Our target was a DUF985 domain-containing protein from Paraburkholderia. Its site was a patchwork of strand, loop and helix, with aromatic and aliphatic side chains alongside several acidic ones. Facing it was a 93-residue minibinder, which made most of its contacts through its third helix.

The target sequence, possibly a single domain of the protein: MTTAKSTEQAGATHPVDELIRRFGLEPHPEGGYYSETYRSDKLIRRDGAPASEGPRTASTAIYFLLANGAYSTWHRIRSDELWHFYAGSPIEIHSIDERGVLSTRKLGHALDHPGTVFQAVVPAGHWFAARCSDPSTYALVGCTVAPGFEFSEFEIADVNALVDKYPLHRGIIELFRKPAAVAAASKD

The starting binder: SQSEKVRKILEEINEKLEKIADKLTEKEIEKEFRKRFKKLMKKHKLKPPSANLRFWYEYTIALLKVIRRRRRRRSRRRRSSRRSSRRRSSRRR

Predicted starting complex, target first:
């Protein structure tokens, strides 16, 4: 009962609203909220990057809040993404590597939430998706990307194509087919 | 607020382009989205979008591309299934 007691009943004072206000969180298109808190002014290059690729910011970081049934659908980037648990209920992070191996990390408060870790990394190029284990709850995390996030390297999966490529993982892939409230683009 | 107005503009364009996404190339989706966005921002005299709104913009375009791919895969599968059925019948003679 540590998490789910009626954030909806609390109205303007429930934890989701407090986190949004306190940390200046803005709506995320998948639902939930985020804010970029850091973007390095240091410029770097990846090892072996072609000269045509300009320099990259060294690192970026956001607060990311999943709430109200929102989840992060299957996507990938070309940088490592480190997730840090801050508050709320456990988050499941599912990833599929280039060989098709599925991994699941359960992020949470490791002293309070059984089977959780405080942080996890999603390696560059791995497909990944994330949700609160209980969709009626919320979770606040930090996501740090190095080299820093650029949308040019962000790719949303075509879930049908992903299932065709990794049919052994159909069940977990299908769970994230429809982005939650905001991006309900696949409202078929 | 300006942010809410911009998000509504993005949703409006998404709803209209979603209906015809499978009839456009991915480049045409980007061009058409950008064109409509510029027109509506100018019409409503809105300031250039913040980093958050820029992410919304790019995310919405990416979603339209996914919707296009999904619909074209469904169409190709229906045709391919019919062809495979007809080819098997022919071959069994």
């Amino acid at each position: 009962m540590t998490t789910a007691k009626s954030t909806e009943q609390a109205g303007a004072t429930h934890p989701v609203d407090e986190l949004i206000r306190r940390f200046g969180l803005e709506p995320h298109p998948e639902g939930g909220y985020y804010s970029e808190t850091y973007r390095s002014d240091k410029l770097i290059r990846r090892d072996g990057a072609p000269a045509s690729e300009g320099p990259r910011t060294a690192s970026t970081a956001i607060y990311f809040l999943l709430a109200n049934g929102a989840y992060s659908t299957w996507h990938r980037i070309r940088s490592d993404e480190l997730w840090h648990f801050y508050a709320g209920s456990p988050i499941e992070i599912h990833s599929i590597d280039e060989r098709g191996v599925l991994s699941t990390r359960k992020l949470g408060h490791a002293l309070d939430h059984p089977g959780t870790v405080f942080q996890a990394v999603v390696p560059a190029g791995h497909w990944f998706a994330a949700r609160c284990s209980d969709p009626s709850t919320y979770a606040l995390v930090g996501c740090t990307v190095a080299p820093g996030f650029e949308f040019s390297e962000f790719e949303i999966a075509d879930v049908n194509a992903l299932v065709d490529k990794y049919p052994l993982h159909r069940g977990i892939i299908e769970l994230f087919r429809k982005p939650a409230a905001v991006a309900a683009a696949s409202k078929d | 607020s300006q942010s809410e107005k911009v998000r509504k503009i993005l949703e409006e364009i998404n709803e209209k382009l979603e209906k015809i996404a499978d009839k456009l190339t991915e480049k045409e989706i980007e061009k058409e989205f950008r064109k409509r966005f510029k027109k509506l921002m100018k019409k409503h005299k809105l300031k250039p979008p913040s980093a958050n709104l820029r992410f919304w913009y790019e995310y919405t375009i990416a979603l339209l591309k996914v919707i296009r791919r999904r619909r074209r895969r469904r169409s190709r599968r229906r045709r391919s299934s019919r062809r495979s059925s007809r080819r098997r019948s022919s071959r069994r003679r």

All the structures and binding effects here were computed, and only experiments could confirm them. Each variant was made from the running best, beginning with this starting design.

## Variant 1: V66->A

We began with V66->A, trimming a binder valine that lay against target I156 and D158. Predicted binding was reduced. The variant could not be placed reliably on the target, but the lost methyl groups had probably supplied useful packing.

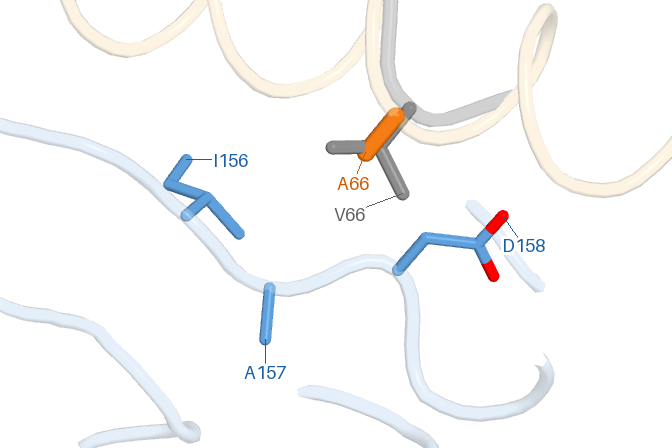
V66->A laid onto the earlier pose, with the old side chain in gray, the new one in orange and target I156, A157 and D158 in blue. Here and below, any dashes link polar atoms that lie close in one sampled model; the description keeps to bonds found in a majority of the models.

## Variant 2: F55->M

Binder F55 sat among target H28, P29, Y34, F149 and F151, and F55->M exchanged its ring for a flexible chain. This scored below the running best, with no dependable pose. Methionine is hydrophobic too, so this ring-lined patch seemed to care about shape as well.

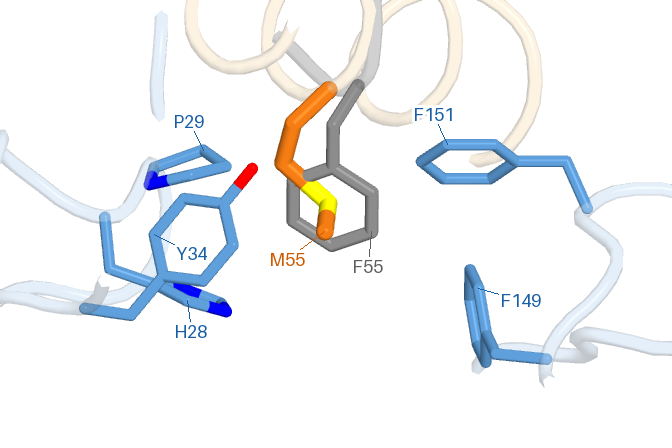
F55->M among target H28, P29, Y34, F149 and F151.

## Variant 3: A62->W + R70->L

Next came A62->W + R70->L. The binder's alanine had touched target I156, and its arginine had stood near the like charge of target R177. The result was a large predicted loss. No clear binding arrangement emerged; tryptophan may have been too bulky, but we could not separate the changes.

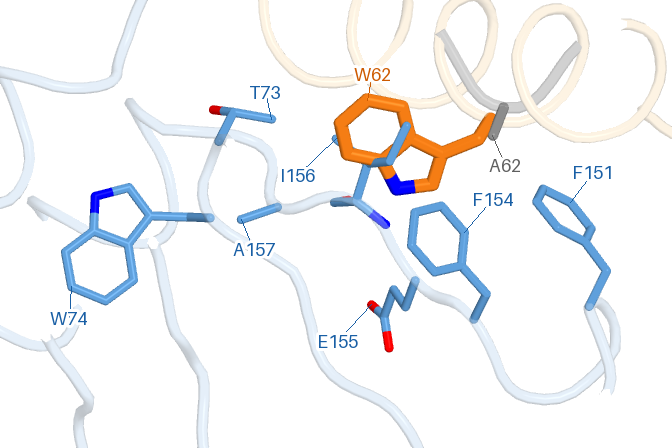
A62->W overlaid on the earlier pose, near target F151, F154 and I156.

## Variant 4: Y59->N

Y59->N shortened a binder tyrosine that contacted target P29, E30, F154 and I156 and hydrogen-bonded to E30. Predicted binding was sharply reduced, and the pose became uncertain. Asparagine can form hydrogen bonds, but it presumably lacked the reach and broad surface to span those residues.

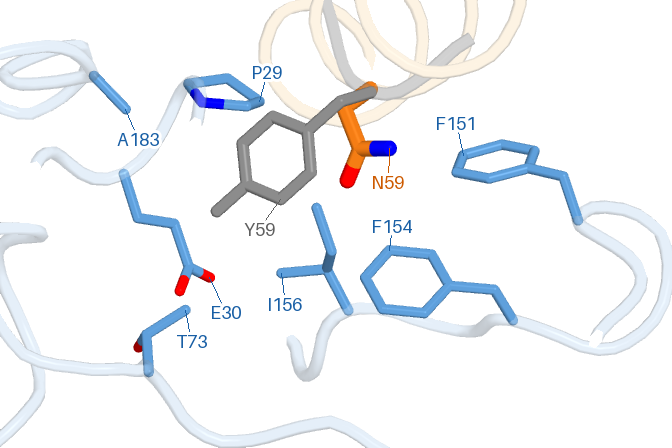
Y59->N on the earlier pose, with target P29, E30, F154 and I156.

## Variant 5: L63->E + R69->K

In L63->E + R69->K, the binder's leucine had rested on target I156, while its arginine only grazed target I156 and D158. The pair scored far below the running best and gave no trustworthy contacts. The likelier culprit was glutamate, a negative charge beside a hydrophobic side chain, although neither change was tried alone.

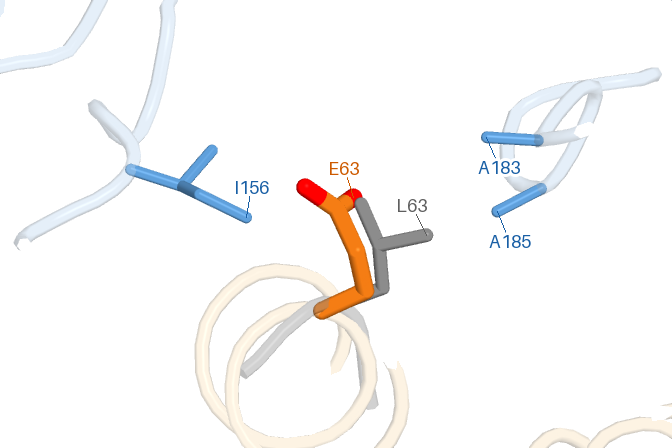
L63->E superimposed on the earlier pose, beside target I156, A183 and A185.

## Variant 6: E18->N + S50->L

What about residues with no stable target contact? E18->N + S50->L changed one in the binder's first helix and one in a loop. This brought a predicted loss and an unresolved pose. The contacts did not explain why.

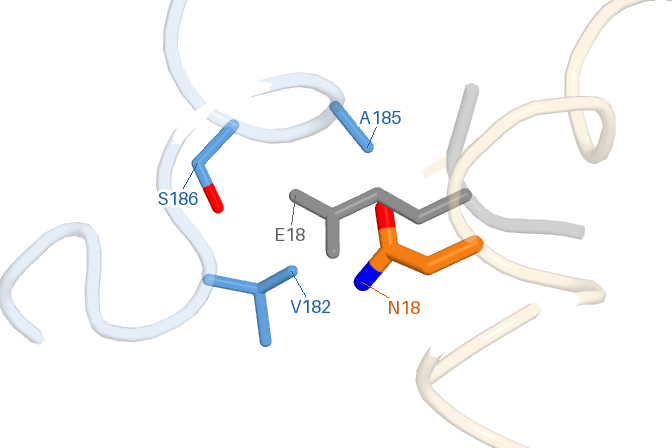
E18->N with target V182, A185 and S186.

## Variant 7: N52->W + R69->K

N52->W + R69->K enlarged a binder asparagine that lay against target E26 and Y34, and again replaced the arginine skimming target I156 and D158. Predicted binding was greatly reduced, with no convincing placement. Tryptophan may have crowded the target's strands, though the lysine could also have contributed.

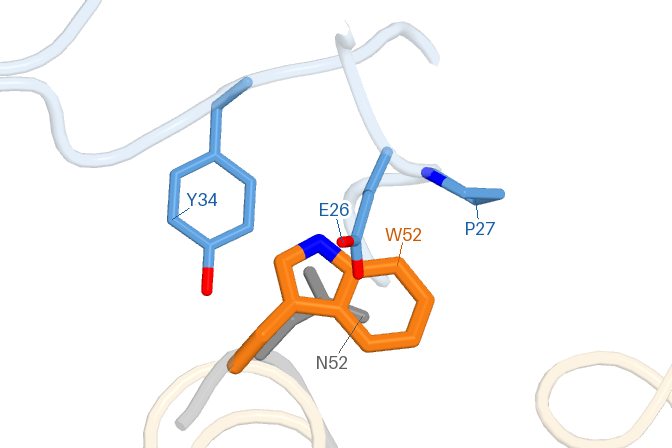
N52->W laid onto the earlier pose, next to target E26, P27 and Y34.

## Variant 8: S50->A + E58->R + R70->L

Then we had S50->A + E58->R + R70->L. Binder S50 had no lasting contact, binder E58 leaned on target F151, and binder R70 was close to target R177. A large predicted loss followed. Reversing the charge at position 58 was one plausible cause, but with combined changes and no reliable structure, that remained a guess.

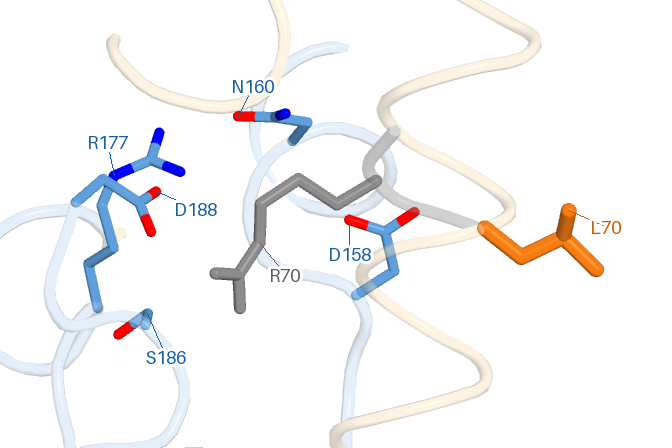
R70->L on the earlier pose, near target D158, N160 and R177.

## Variant 9: N52->F

N52->F returned to the binder asparagine beside target E26 and Y34, this time on its own. It scored below the running best, and its position on the target was unclear. Together with the tryptophan variant, this suggested that a large ring was a poor substitute for a small polar group here.

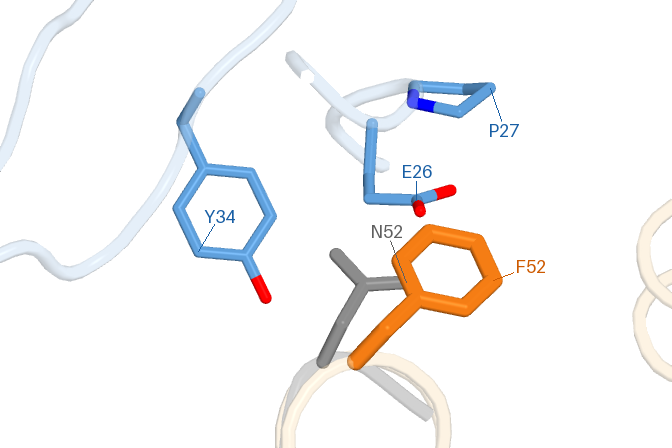
N52->F beside target E26, P27 and Y34.

## Variant 10: R70->S

R70->S put a small, neutral side chain in place of the binder arginine near target R177. Predicted binding was improved, and this became the running best. The serine hydrogen-bonded to target N160, so a repulsion had apparently been traded for a favorable contact. Leucine had removed the same charge earlier, but it could offer no such bond and always came with other changes.

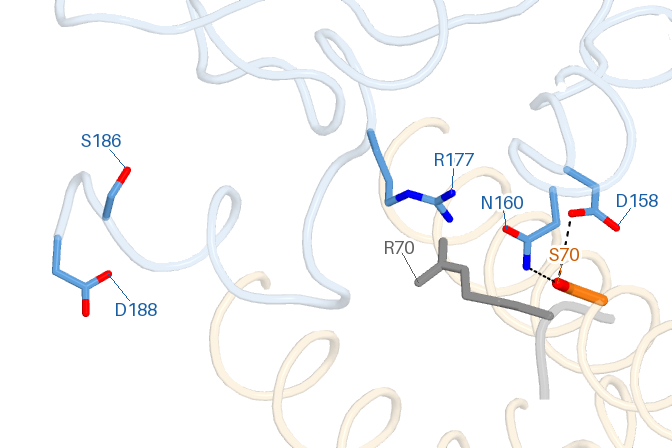
R70->S with target D158, N160 and R177.

## Variant 11: F55->R + R77->A

With binder S70 carried forward, F55->R + R77->A replaced the ring nestled among target H28, P29, Y34, F149 and F151, and the arginine salt-bridged to target D164. The predicted loss was large, and no firm pose remained. Burying a charge among rings and giving up a salt bridge could each have been costly.

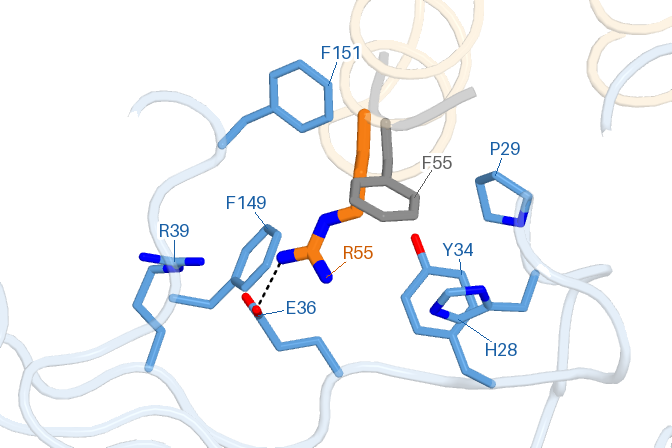
F55->R among target H28, P29, Y34, F149 and F151.

## Variant 12: F55->H + W56->L + S70->R

F55->H + W56->L + S70->R altered that same binder ring, its neighbor and the serine bonded to target N160. The neighbor, W56, had covered target P27, H28 and P29 and hydrogen-bonded to the P27 backbone. This variant scored far below the running best. Its contacts could not be established, but poorer packing and renewed repulsion from target R177 may have added up.

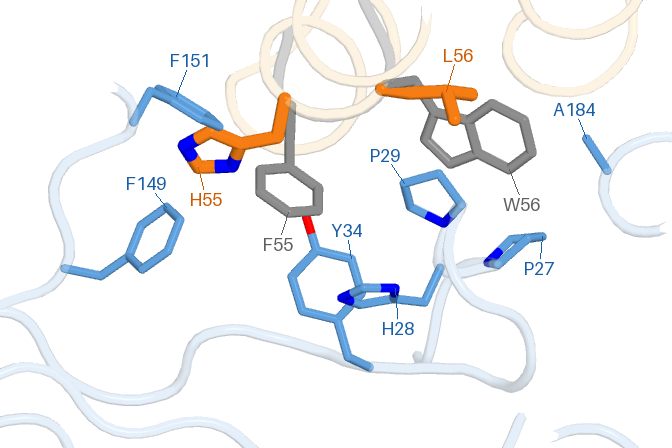
F55->H + W56->L overlaid on the earlier pose, with target P27, H28, P29, Y34 and F151.

## Variant 13: W56->H + A62->Q

W56->H + A62->Q shrank the binder ring lying over target P27, H28 and P29 and lengthened an alanine that by now only brushed target I156. Here we saw a predicted gain, and both changes entered the running best.

Binder H56 kept contact only with target P29, losing the backbone bond. Binder Q62, however, packed against target F151 and I156 and hydrogen-bonded to the backbone of target F154 and I156. Elsewhere, binder R74 came near the like charge of target R177. Glutamine's slender chain and amide tip plausibly outweighed those costs, although no variant isolated it.

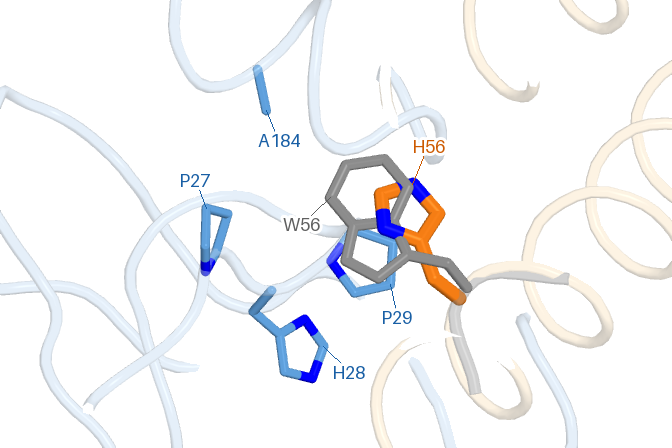
W56->H beside target P27, H28 and P29.

## Variant 14: F55->W + Q62->H + R73->Y

F55->W + Q62->H + R73->Y enlarged the binder ring in the aromatic patch and replaced that backbone-bonding glutamine. It also removed an arginine that touched target N160 and A161 and formed a salt bridge with target D164. Predicted binding was much reduced. With no secure pose to inspect, crowding and lost polar contacts both remained reasonable explanations.

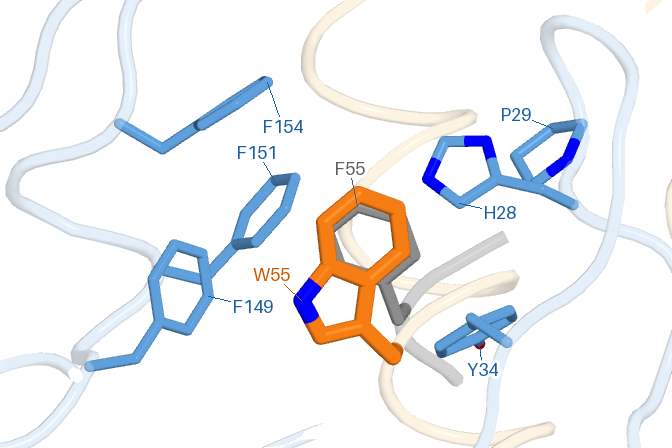
F55->W among target H28, P29, Y34, F149, F151 and F154.

## Variant 15: F55->I + R69->Y + S70->H

Before F55->I + R69->Y + S70->H, the binder's phenylalanine occupied the aromatic patch, its arginine just reached target D158, and its serine hydrogen-bonded to target D158 and N160. The combination produced a large predicted loss and an ill-defined complex. Branched isoleucine probably imitated a flat ring poorly, and histidine may not have fitted where serine did, but their shares were unknown.

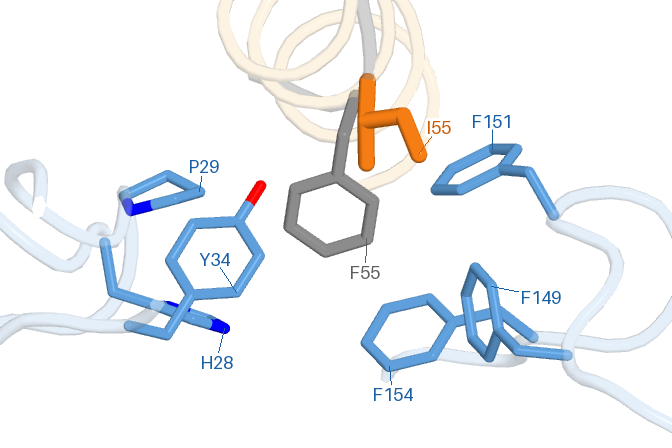
F55->I on the earlier pose, with target H28, P29, Y34, F149 and F151.

## Variant 16: E15->D

E15->D shortened an acidic residue in the binder's first helix that had no persistent target contact. Predicted binding was essentially unchanged, so the change was not kept. The aspartate lightly touched target V182, binder F55 gained contact with target F154, and binder S70 lost its bond to target D158. Those small shifts may have cancelled out.

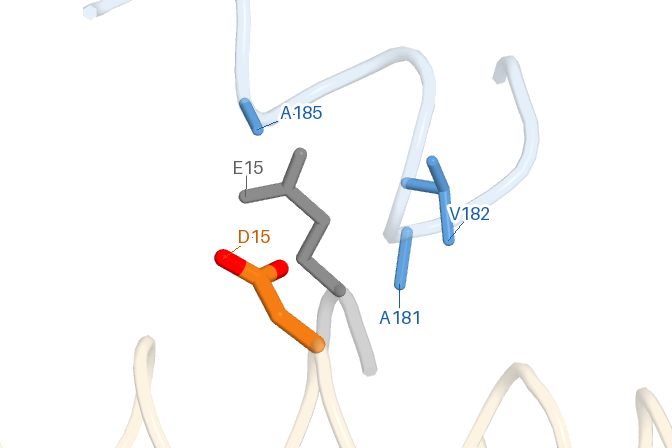
E15->D near target A181, V182 and A185.

## Variant 17: N14->F + P48->I + R74->S

In N14->F + P48->I + R74->S, neither N14 in the binder's first helix nor P48 in its loop had steadily contacted the target. Binder R74 had lain against target N160, near the positive charge of target R177. The variant scored above the running best and took its place.

Binder F14 and I48 made no stable contacts either, and S74 only grazed target N160. Farther away, binder N52 and H56 gained hydrogen bonds to the backbone of target P27, which H56 now also packed against. Binder R7 lost a salt bridge with target E26, and N52 lost its packing and a backbone hydrogen bond with target Y34. Relief of repulsion was a likely reason for the gain, echoing position 70, but the serine was never tested alone.

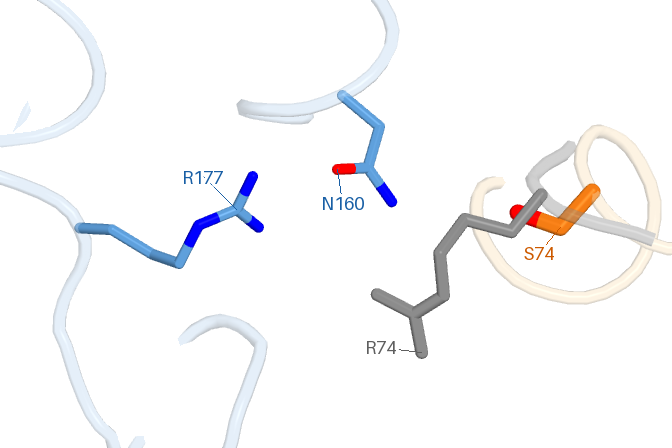
R74->S with target N160 and R177.

## What the predictions favored

That variant was the overall best, and it scored far above the starting design. It carried N14->F + P48->I + W56->H + A62->Q + R70->S + R74->S.

Its sequence: SQSEKVRKILEEIFEKLEKIADKLTEKEIEKEFRKRFKKLMKKHKLKIPSANLRFHYEYTIQLLKVIRRSRRRSSRRRRSSRRSSRRRSSRRR

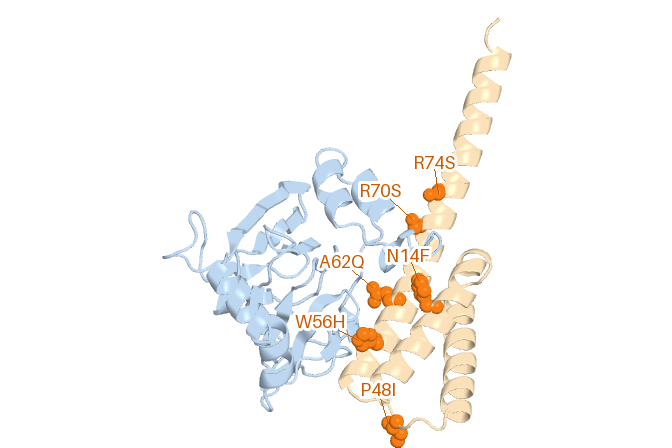
The final complex, with the target in pale blue, the binder in pale orange and the side chains that differ from the start as orange spheres.

So what did this target want? The predictions favored a helix presenting F55 to the patch around target Y34, F149 and F151, with binder Y59 spanning target P29, E30, F154 and I156. They also favored keeping binder V66 against target I156 and D158, while the binder's hydrophobic L63 and I67 ended up against target A181.

Around that core, the preferred designs offered well-placed polar groups. Binder N52 and H56 bonded to the backbone of target P27, with N52 still holding a hydrogen bond to target Y34. Binder Q62 reached the backbone of target F154 and I156, and binder S70 met target D158 and N160. Charge preferences appeared local: binder R73 and R77 paired with target D164, whereas small neutral residues were favored at binder positions 70 and 74, near target R177.

The predictions argued most directly against replacing binder F55, shortening Y59 or V66, putting a large ring at position 52, or keeping arginine at 70. More tentatively, because those changes came in combinations, they discouraged a ring at binder position 62, an acid at 63 and a positive charge at 58.